# Nanobody mutations against a YokE-like PH domain-containing protein

Target, YokE-like PH domain-containing protein: MAEPEFSARGVRIERWPRSLTRAGQVLIQDGRLALLTSYGRVIDSAPLRAVRTAKPWFAGSGSAVATVNGIRYRLTMGQPGRRPDATALAGRFMDTVSRASHTKT

Starting nanobody (both chains numbered sequentially): EVQLVESGGGLVQPGGSLTLSCAASGSDFLVLSMAWYRQAPGKKRELVAGITFFGKTKYMDSVKGRFTISRDNAKNSVYLQMNSLRAEDTAVYYCAALANISNPNRNYWGQGTLVTVSS

Backbone model:
């Protein structure tokens, strides 16, 4: 029974210049990333080895940037006021992506 | 929250086939690994088959090659195709959604559907 490598709910997902969902979901499982709405509709998906991630220039926000299929998304892992959870989740997300991406090729 | 309703159980002869369905309702058919479990009288509930969001499958050894789990994320449904049925497959079959974020024992369960394999 496979456990996901990463899973988070309540993630705000923005695709510049617009916000797509305020309470979306992020799943990394079976070597793939999916970004989803709160209703489970897939916003975007790709093999994890093809995903790039970065920390936003304004540090400490509990956010990560993910490039999926050439599109940049900002992922805000927590709500305003939920500081410890969001920072840890963003870090775990970026670590998970980095480990998989750097072992490719 | 996720609510799960199984259907498709019934009486079938040995060697026969049956398809179980599990419909998710009341929330998104999201994320999580889905599974079929079964429980025969006097036995513990056991995992029969599981499937991840992206479709990776796992089967107990005794059903490999005979049973096939699948999911249709657009219909919020999970299926178990059971072929070459044997008497030992007789059990109540339960659909489960496996929530393992921070509470690996927080599963959602259906009410079960009875499968009887008998002459």
């Amino acid at each position: 029974m496979a456990e996901p490598e990463f899973s988070a709910r309540g993630v705000r997902i923005e695709r510049w210049p617009r916000s797509l969902t305020r309470a979306g979901q992020v799943l990394i499982q079976d070597g793939r990333l999916a970004l989803l709405t709160s209703y489970g509709r897939v916003i975007d998906s790709a093999p994890l080895r093809a995903v790039r991630t970065a920390k936003p220039w304004f540090a400490g926000s509990g956010s990560a940037v993910a490039t999926v299929n050439g599109i940049r998304y900002r992922l805000t892992m927590g709500q305003p006021g939920r500081r410890p959870d969001a920072t840890a989740l963003a870090g775990r997300f970026m670590d998970t992506v980095s480990r998989a991406s750097h072992t490719k090729t | 929250e996720v609510q799960l309703v199984e259907s498709g159980g019934g009486l079938v002869q040995p060697g026969g086939s049956l398809t179980l369905s599990c419909a998710a309702s009341g929330s998104d058919f999201l994320v999580l690994s889905m599974a079929w479990y079964r429980q025969a009288p006097g036995k513990k509930r056991e995992l029969v088959a599981g499937i991840t969001f992206f479709g990776k499958t796992k089967y107990m050894d005794s059903v490999k090659g005979r049973f096939t789990i699948s999911r249709d994320n657009a219909k919020n449904s999970v299926y178990l195709q059971m072929n070459s049925l044997r008497a030992e497959d007789t059990a109540v079959y339960y659909c489960a959604a496996l929530a393992n974020i921070s509470n690996p024992n927080r599963n959602y369960w259906g009410q079960g559907t009875l499968v009887t394999v008998s002459s």

All structures here were modeled, and every effect on binding is a prediction rather than a measurement.

## Round 1: Ser33Asn

Ser33Asn in CDR1 made predicted binding far weaker than that of the starting design. Ser33 had hydrogen-bonded to target Gln29, whereas the variant could not be placed reliably on the target. Asparagine is also polar, but its longer side chain may not have fitted the same space.

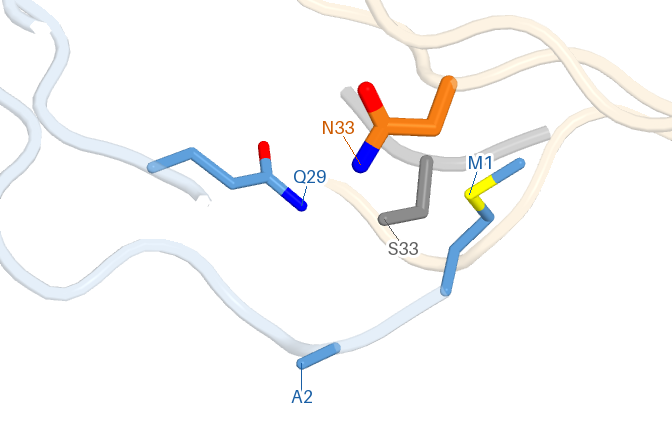
Ser33Asn near target Met1, Ala2 and Gln29, with the old side chain gray, the new one orange and target residues blue. Only one of the repeated predictions is pictured each time, with dashes for its possible hydrogen bonds; some don't hold up in repeat predictions, and the text doesn't count them.

## Round 2: Phe53Tyr/Phe54Leu

With Phe53Tyr/Phe54Leu in CDR2, predicted binding was much weaker. Phe53 had rested against target Leu27, Leu36 and Val42, and Phe54 against target Leu27, Gln29, Arg32 and Ala34. No dependable complex emerged. Adding a hydroxyl or removing a ring could each have spoiled the fit to this largely hydrophobic strand surface.

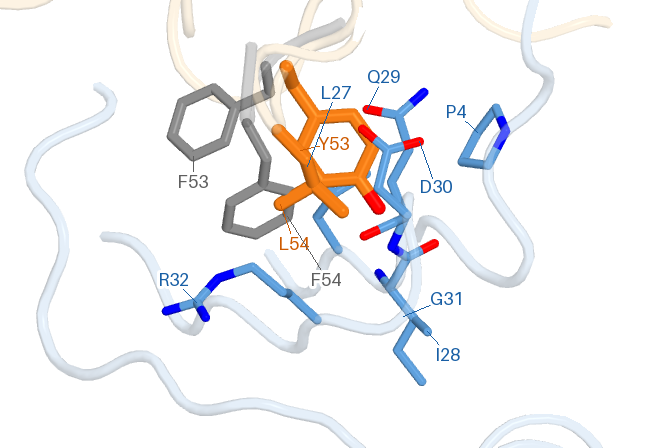
Phe53Tyr/Phe54Leu overlaid on the earlier pose, near target Leu27, Gln29 and Arg32.

## Round 3: Ser33Asn/Asn100Leu

Combining Ser33Asn with Asn100Leu in CDR3 left predicted binding far weaker. Asn100 had made no consistent target contact, and the variant's position was uncertain. Ser33Asn had already produced a large loss alone, so this round said little about leucine at position 100.

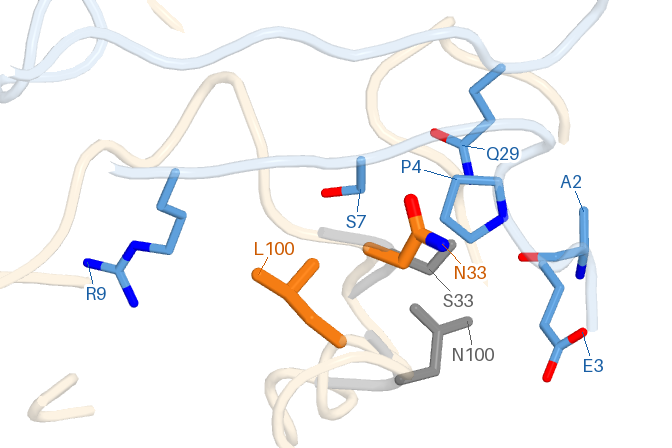
Ser33Asn/Asn100Leu overlaid on the earlier pose, near target Ser7, Arg9 and Gln29.

## Round 4: Leu30Glu/Thr52Glu

Predicted binding became much weaker with Leu30Glu/Thr52Glu. Leu30 in CDR1 had touched target Gln25 and Leu36, while Thr52 in CDR2 lay against target Gln29 and hydrogen-bonded to Asp30. The variant had no reliable binding mode. Glu52 may have repelled that aspartate, and Glu30 put a charge where a hydrophobic contact had been.

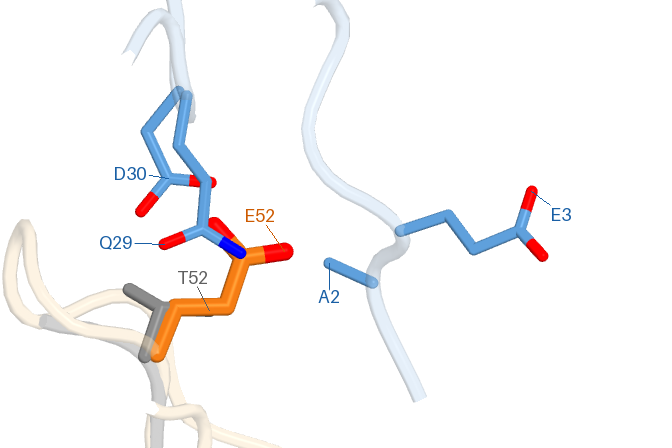
Thr52Glu overlaid on the earlier pose, near target Glu3, Gln29 and Asp30.

## Round 5: Leu30Gly/Phe54Ile

Leu30Gly/Phe54Ile gave far weaker predicted binding. Glycine removed the side chain that had reached target Gln25 and Leu36, and isoleucine replaced the flat ring over target Leu27 and Ala34. Lost packing was a plausible cause, although the modeled complex was too uncertain to show it.

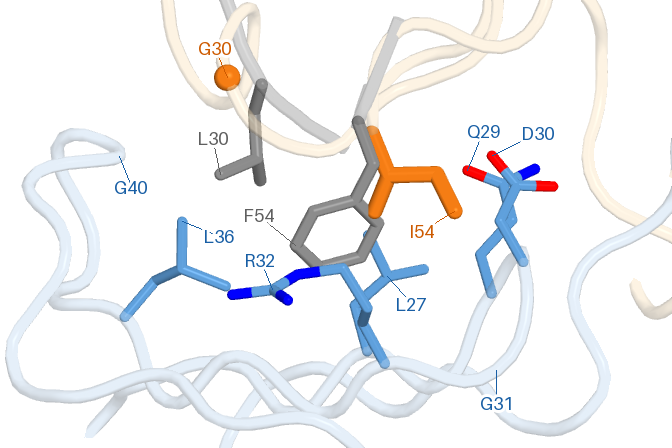
Leu30Gly/Phe54Ile overlaid on the earlier pose, near target Leu27, Arg32 and Leu36.

## Round 6: Leu98Tyr

Leu98Tyr in CDR3 left predicted binding essentially unchanged. Tyrosine kept leucine's contact with target Met1 and also reached Glu3. Binder Ser33 and Ala35 now met target Met1, and binder Asn100 hydrogen-bonded to target Ser7. These additions brought no clear benefit, and the starting design remained the running best.

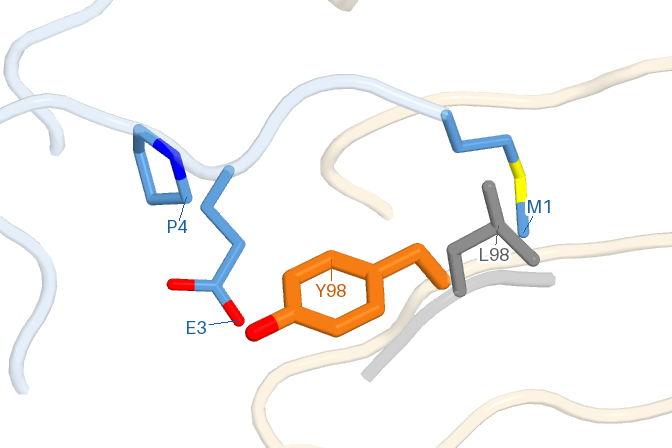
Leu98Tyr beside target Met1, Glu3 and Pro4.

## Round 7: Thr52Phe

On its own, Thr52Phe made predicted binding much weaker. Phenylalanine has no hydroxyl to offer target Asp30, and no trustworthy placement was found. The site beside target Gln29 and Asp30 appeared to need a small residue, a hydrogen-bonding one, or both.

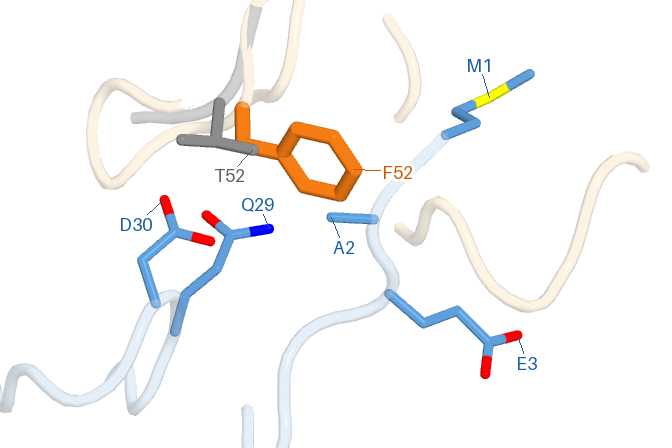
Thr52Phe overlaid on the earlier pose, near target Gln29 and Asp30.

## Round 8: Phe54Glu/Lys56Tyr

The CDR2 pair Phe54Glu/Lys56Tyr was predicted to bind far more weakly. Its contacts could not be established. Glutamate probably suited the surface around target Leu27 and Ala34 poorly, despite nearby Arg32, while tyrosine removed a positive charge that had lain beside target Asp30.

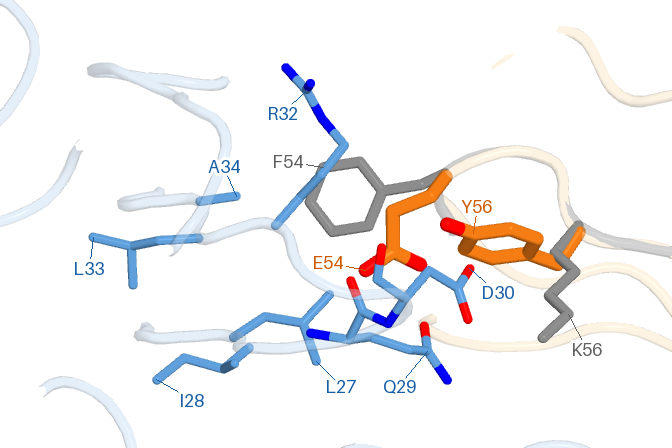
Phe54Glu/Lys56Tyr overlaid on the earlier pose, near target Leu27, Asp30, Arg32 and Ala34.

## Round 9: Asn100Leu

Asn100Leu alone made predicted binding stronger and became the running best. Where asparagine had lacked a stable partner, leucine settled against target Ser7, Ala8 and Arg9, and binder Ala35 gained contact with target Met1. Leucine probably helped by covering the nonpolar parts of that strand. This also pointed to Ser33Asn as the liability in round 3.

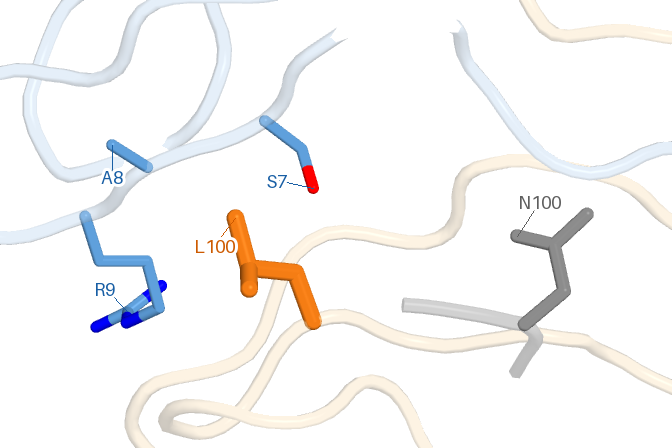
Asn100Leu beside target Ser7, Ala8 and Arg9, with the old binder overlaid on the new pose.

## Round 10: Asp28Trp/Ala97Tyr

Predicted binding was stronger with Asp28Trp/Ala97Tyr, and both mutations were carried forward. In CDR1, Asp28's backbone hydrogen bond to target Arg9 gave way to a tryptophan that only brushed target Arg9 and Ser38. Position 97 in CDR3 grazed target Met1 before and after. Binder Leu100 additionally reached target Gln25, but these modest changes did not clearly explain the gain or single out either mutation.

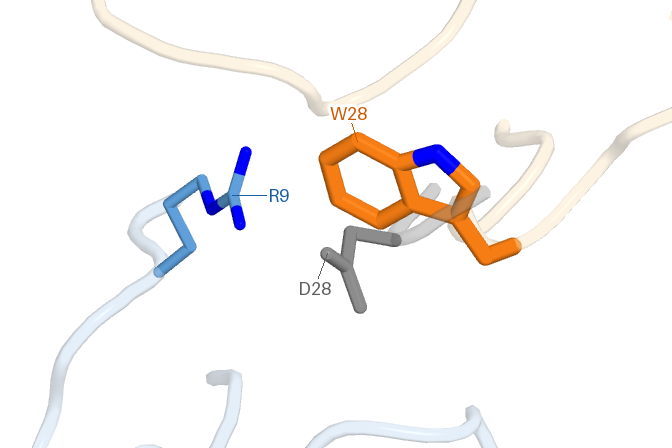
Asp28Trp beside target Arg9, with the old binder overlaid on the new pose.

## Round 11: Leu100Gln/Ile101Tyr

Leu100Gln/Ile101Tyr in CDR3 had weaker predicted binding than the running best. Gln100 retained contact with target Arg9 but lost Ser7, Ala8 and Gln25. Ile101's backbone hydrogen bond to target Arg9 disappeared, and Tyr101 found no lasting partner. Either mutation could have loosened the loop's hold on this strand.

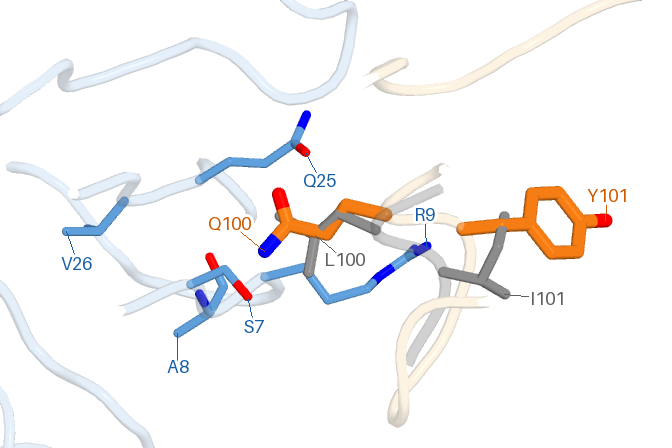
Leu100Gln/Ile101Tyr beside target Ser7, Ala8, Arg9 and Gln25.

## Round 12: Thr52Tyr/Phe54Met

Much weaker predicted binding followed Thr52Tyr/Phe54Met. The nanobody had no well-defined position on the target. As in round 7, a ring at position 52 may have crowded target Gln29 and Asp30, and flexible methionine may have been a poor substitute for Phe54's broad face.

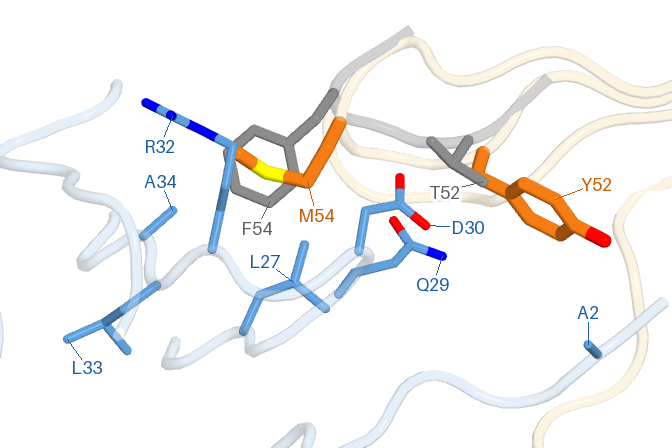
Thr52Tyr/Phe54Met overlaid on the earlier pose, near target Leu27, Gln29, Asp30 and Ala34.

## Round 13: Phe54His/Asn105His

For Phe54His/Asn105His, predicted binding was far weaker. Asn105 in CDR3 had hydrogen-bonded to target Glu3 and Ser7, but the variant's interface was unresolved. Histidine might have disturbed that geometry at position 105, or been too polar at position 54 for target Leu27 and Ala34.

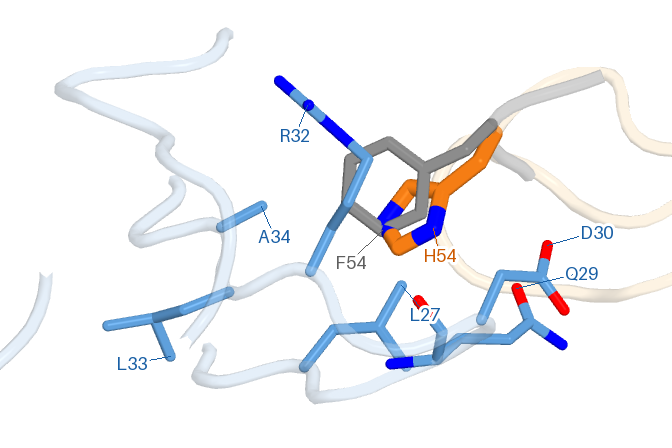
Phe54His overlaid on the earlier pose, near target Leu27, Gln29, Arg32 and Ala34.

## Round 14: Thr52Trp/Leu100Asp

Thr52Trp/Leu100Asp weakened predicted binding greatly. Trp52 still touched target Gln29 but lost the packing and hydrogen bond with Asp30. Asp100 hydrogen-bonded to target Ser7 while giving up Ala8, Arg9 and Gln25.

The losses spread: binder Ser33 no longer hydrogen-bonded to target Gln29, binder Phe54 left target Leu27, and binder Leu98 left target Glu3. This suggested a broader shift of the interface that the new hydrogen bond could not offset.

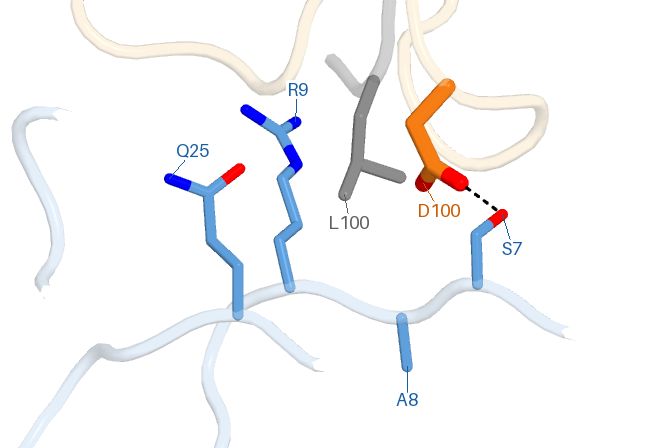
Leu100Asp beside target Ser7, Ala8, Arg9 and Gln25.

## Round 15: Phe53Arg/Asn107Pro

With Phe53Arg/Asn107Pro, predicted binding was far weaker. Phe53 had covered target Leu27, Leu36 and Val42 and made a backbone hydrogen bond to Gln29, whereas Asn107 in CDR3 had only skimmed target Met1. No convincing complex was obtained. Arginine's charge probably suited the hydrophobic patch poorly, though proline could also have distorted CDR3.

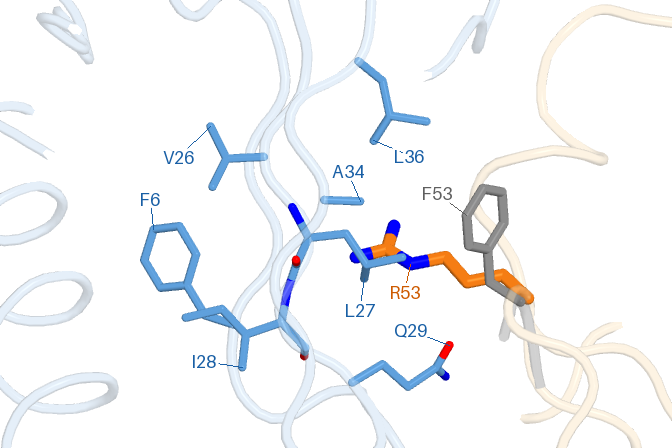
Phe53Arg overlaid on the earlier pose, near target Leu27, Gln29 and Leu36.

## Round 16: Lys56Arg/Asn103Tyr

Lys56Arg/Asn103Tyr gave stronger predicted binding and became the running best. Arg56 kept lysine's contact with target Asp30 and added a salt bridge to it. In CDR3, Asn103 had lightly touched target Ser7, Arg83, Asp85 and Leu89, while Tyr103 made no persistent contact.

Binder Trp28 also reached target Gly40, and binder Leu32 gained contact with target Ser7 and a backbone hydrogen bond to Gln29. The salt bridge offered the simplest explanation, but neither mutation was tested alone.

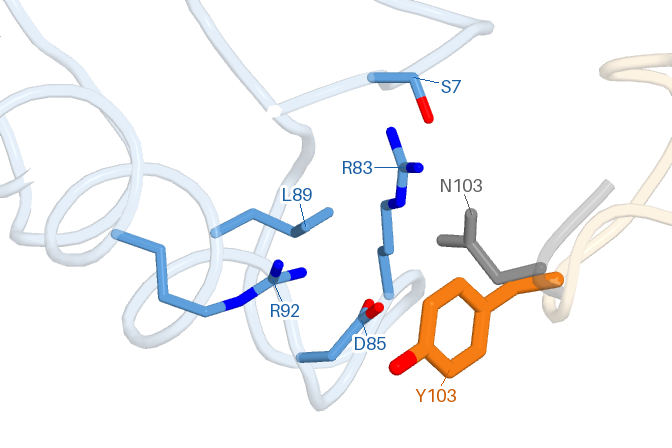
Asn103Tyr with target Ser7, Arg83, Asp85 and Leu89.

## Round 17: Trp28Tyr/Ala35Trp

Predicted binding was weaker after Trp28Tyr/Ala35Trp in CDR1. Tyr28 lay along the same target loop as tryptophan, at Ser38, Tyr39 and Gly40, and position 35 still touched target Met1. However, binder Leu32 lost target Ser7 and binder Leu98 lost target Met1. The bulk of Trp35 may have displaced these contacts, although the smaller ring at position 28 could also have mattered.

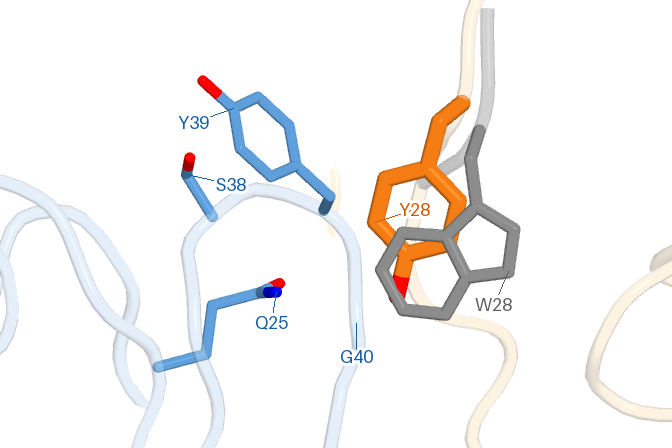
Trp28Tyr beside target Ser38, Tyr39 and Gly40.

## Round 18: Leu98Ile

Leu98Ile resulted in weaker predicted binding. Isoleucine touched target Met1 and Glu3 just as leucine had. Binder Ser33 even gained a hydrogen bond to the backbone of target Ala2, and binder Ala96 reached target Met1, so the contacts did not explain the loss.

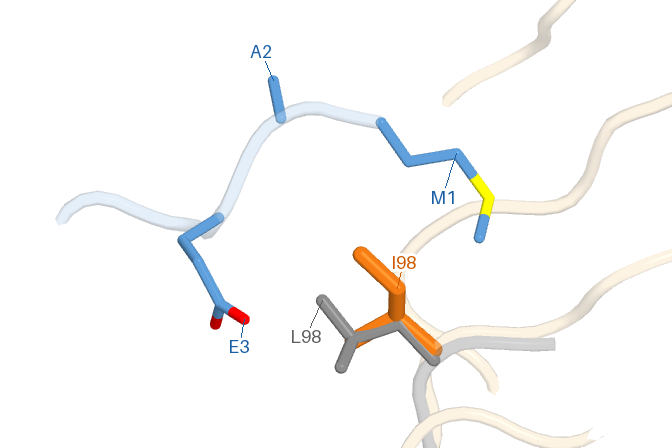
Leu98Ile beside target Met1, Ala2 and Glu3.

## Asp28Trp/Lys56Arg/Ala97Tyr/Asn100Leu/Asn103Tyr

The overall best design combined the mutations from rounds 9, 10 and 16, and its predicted binding was far stronger than that of the starting nanobody.

Final sequence: EVQLVESGGGLVQPGGSLTLSCAASGSWFLVLSMAWYRQAPGKKRELVAGITFFGRTKYMDSVKGRFTISRDNAKNSVYLQMNSLRAEDTAVYYCAYLALISYPNRNYWGQGTLVTVSS

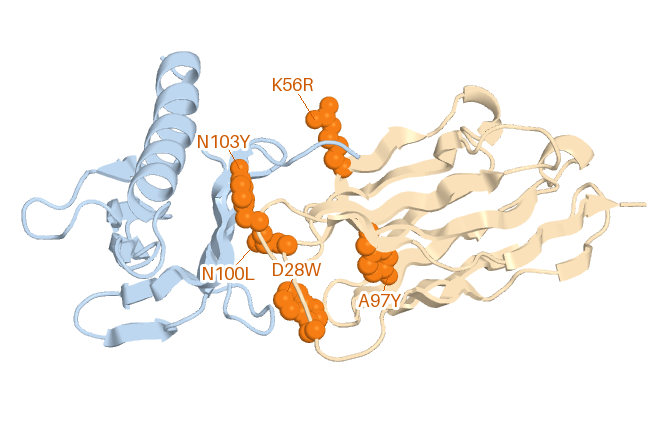
The whole final complex, with the target pale blue, the binder pale orange and side chains that differ from the start as orange spheres.

The predictions favored a binder centered on the target strand carrying Leu27 and Gln29. Binder Phe53 and Phe54 covered its hydrophobic surface, with Leu30 and Leu32 packing nearby. Small hydroxyl-bearing residues, Ser33 and Thr52, hydrogen-bonded to target Gln29 and Asp30 respectively.

Around that core, the clearest preference was for leucine at binder position 100, against target Ser7 to Arg9, alongside hydrogen bonds from binder Asn105 and the Ile101 backbone. Arg56 beside target Asp30 and Trp28 on the target's Ser38 to Gly40 loop were favored too, though each arrived with a second mutation. Position 98, at the target's N-terminus, accepted leucine or tyrosine.

The predictions argued against asparagine at binder position 33, aromatic bulk at 52 and isoleucine at 98. On the evidence of paired mutations only, they also disfavored replacing Leu30, Phe53 or Phe54, or making position 100 polar.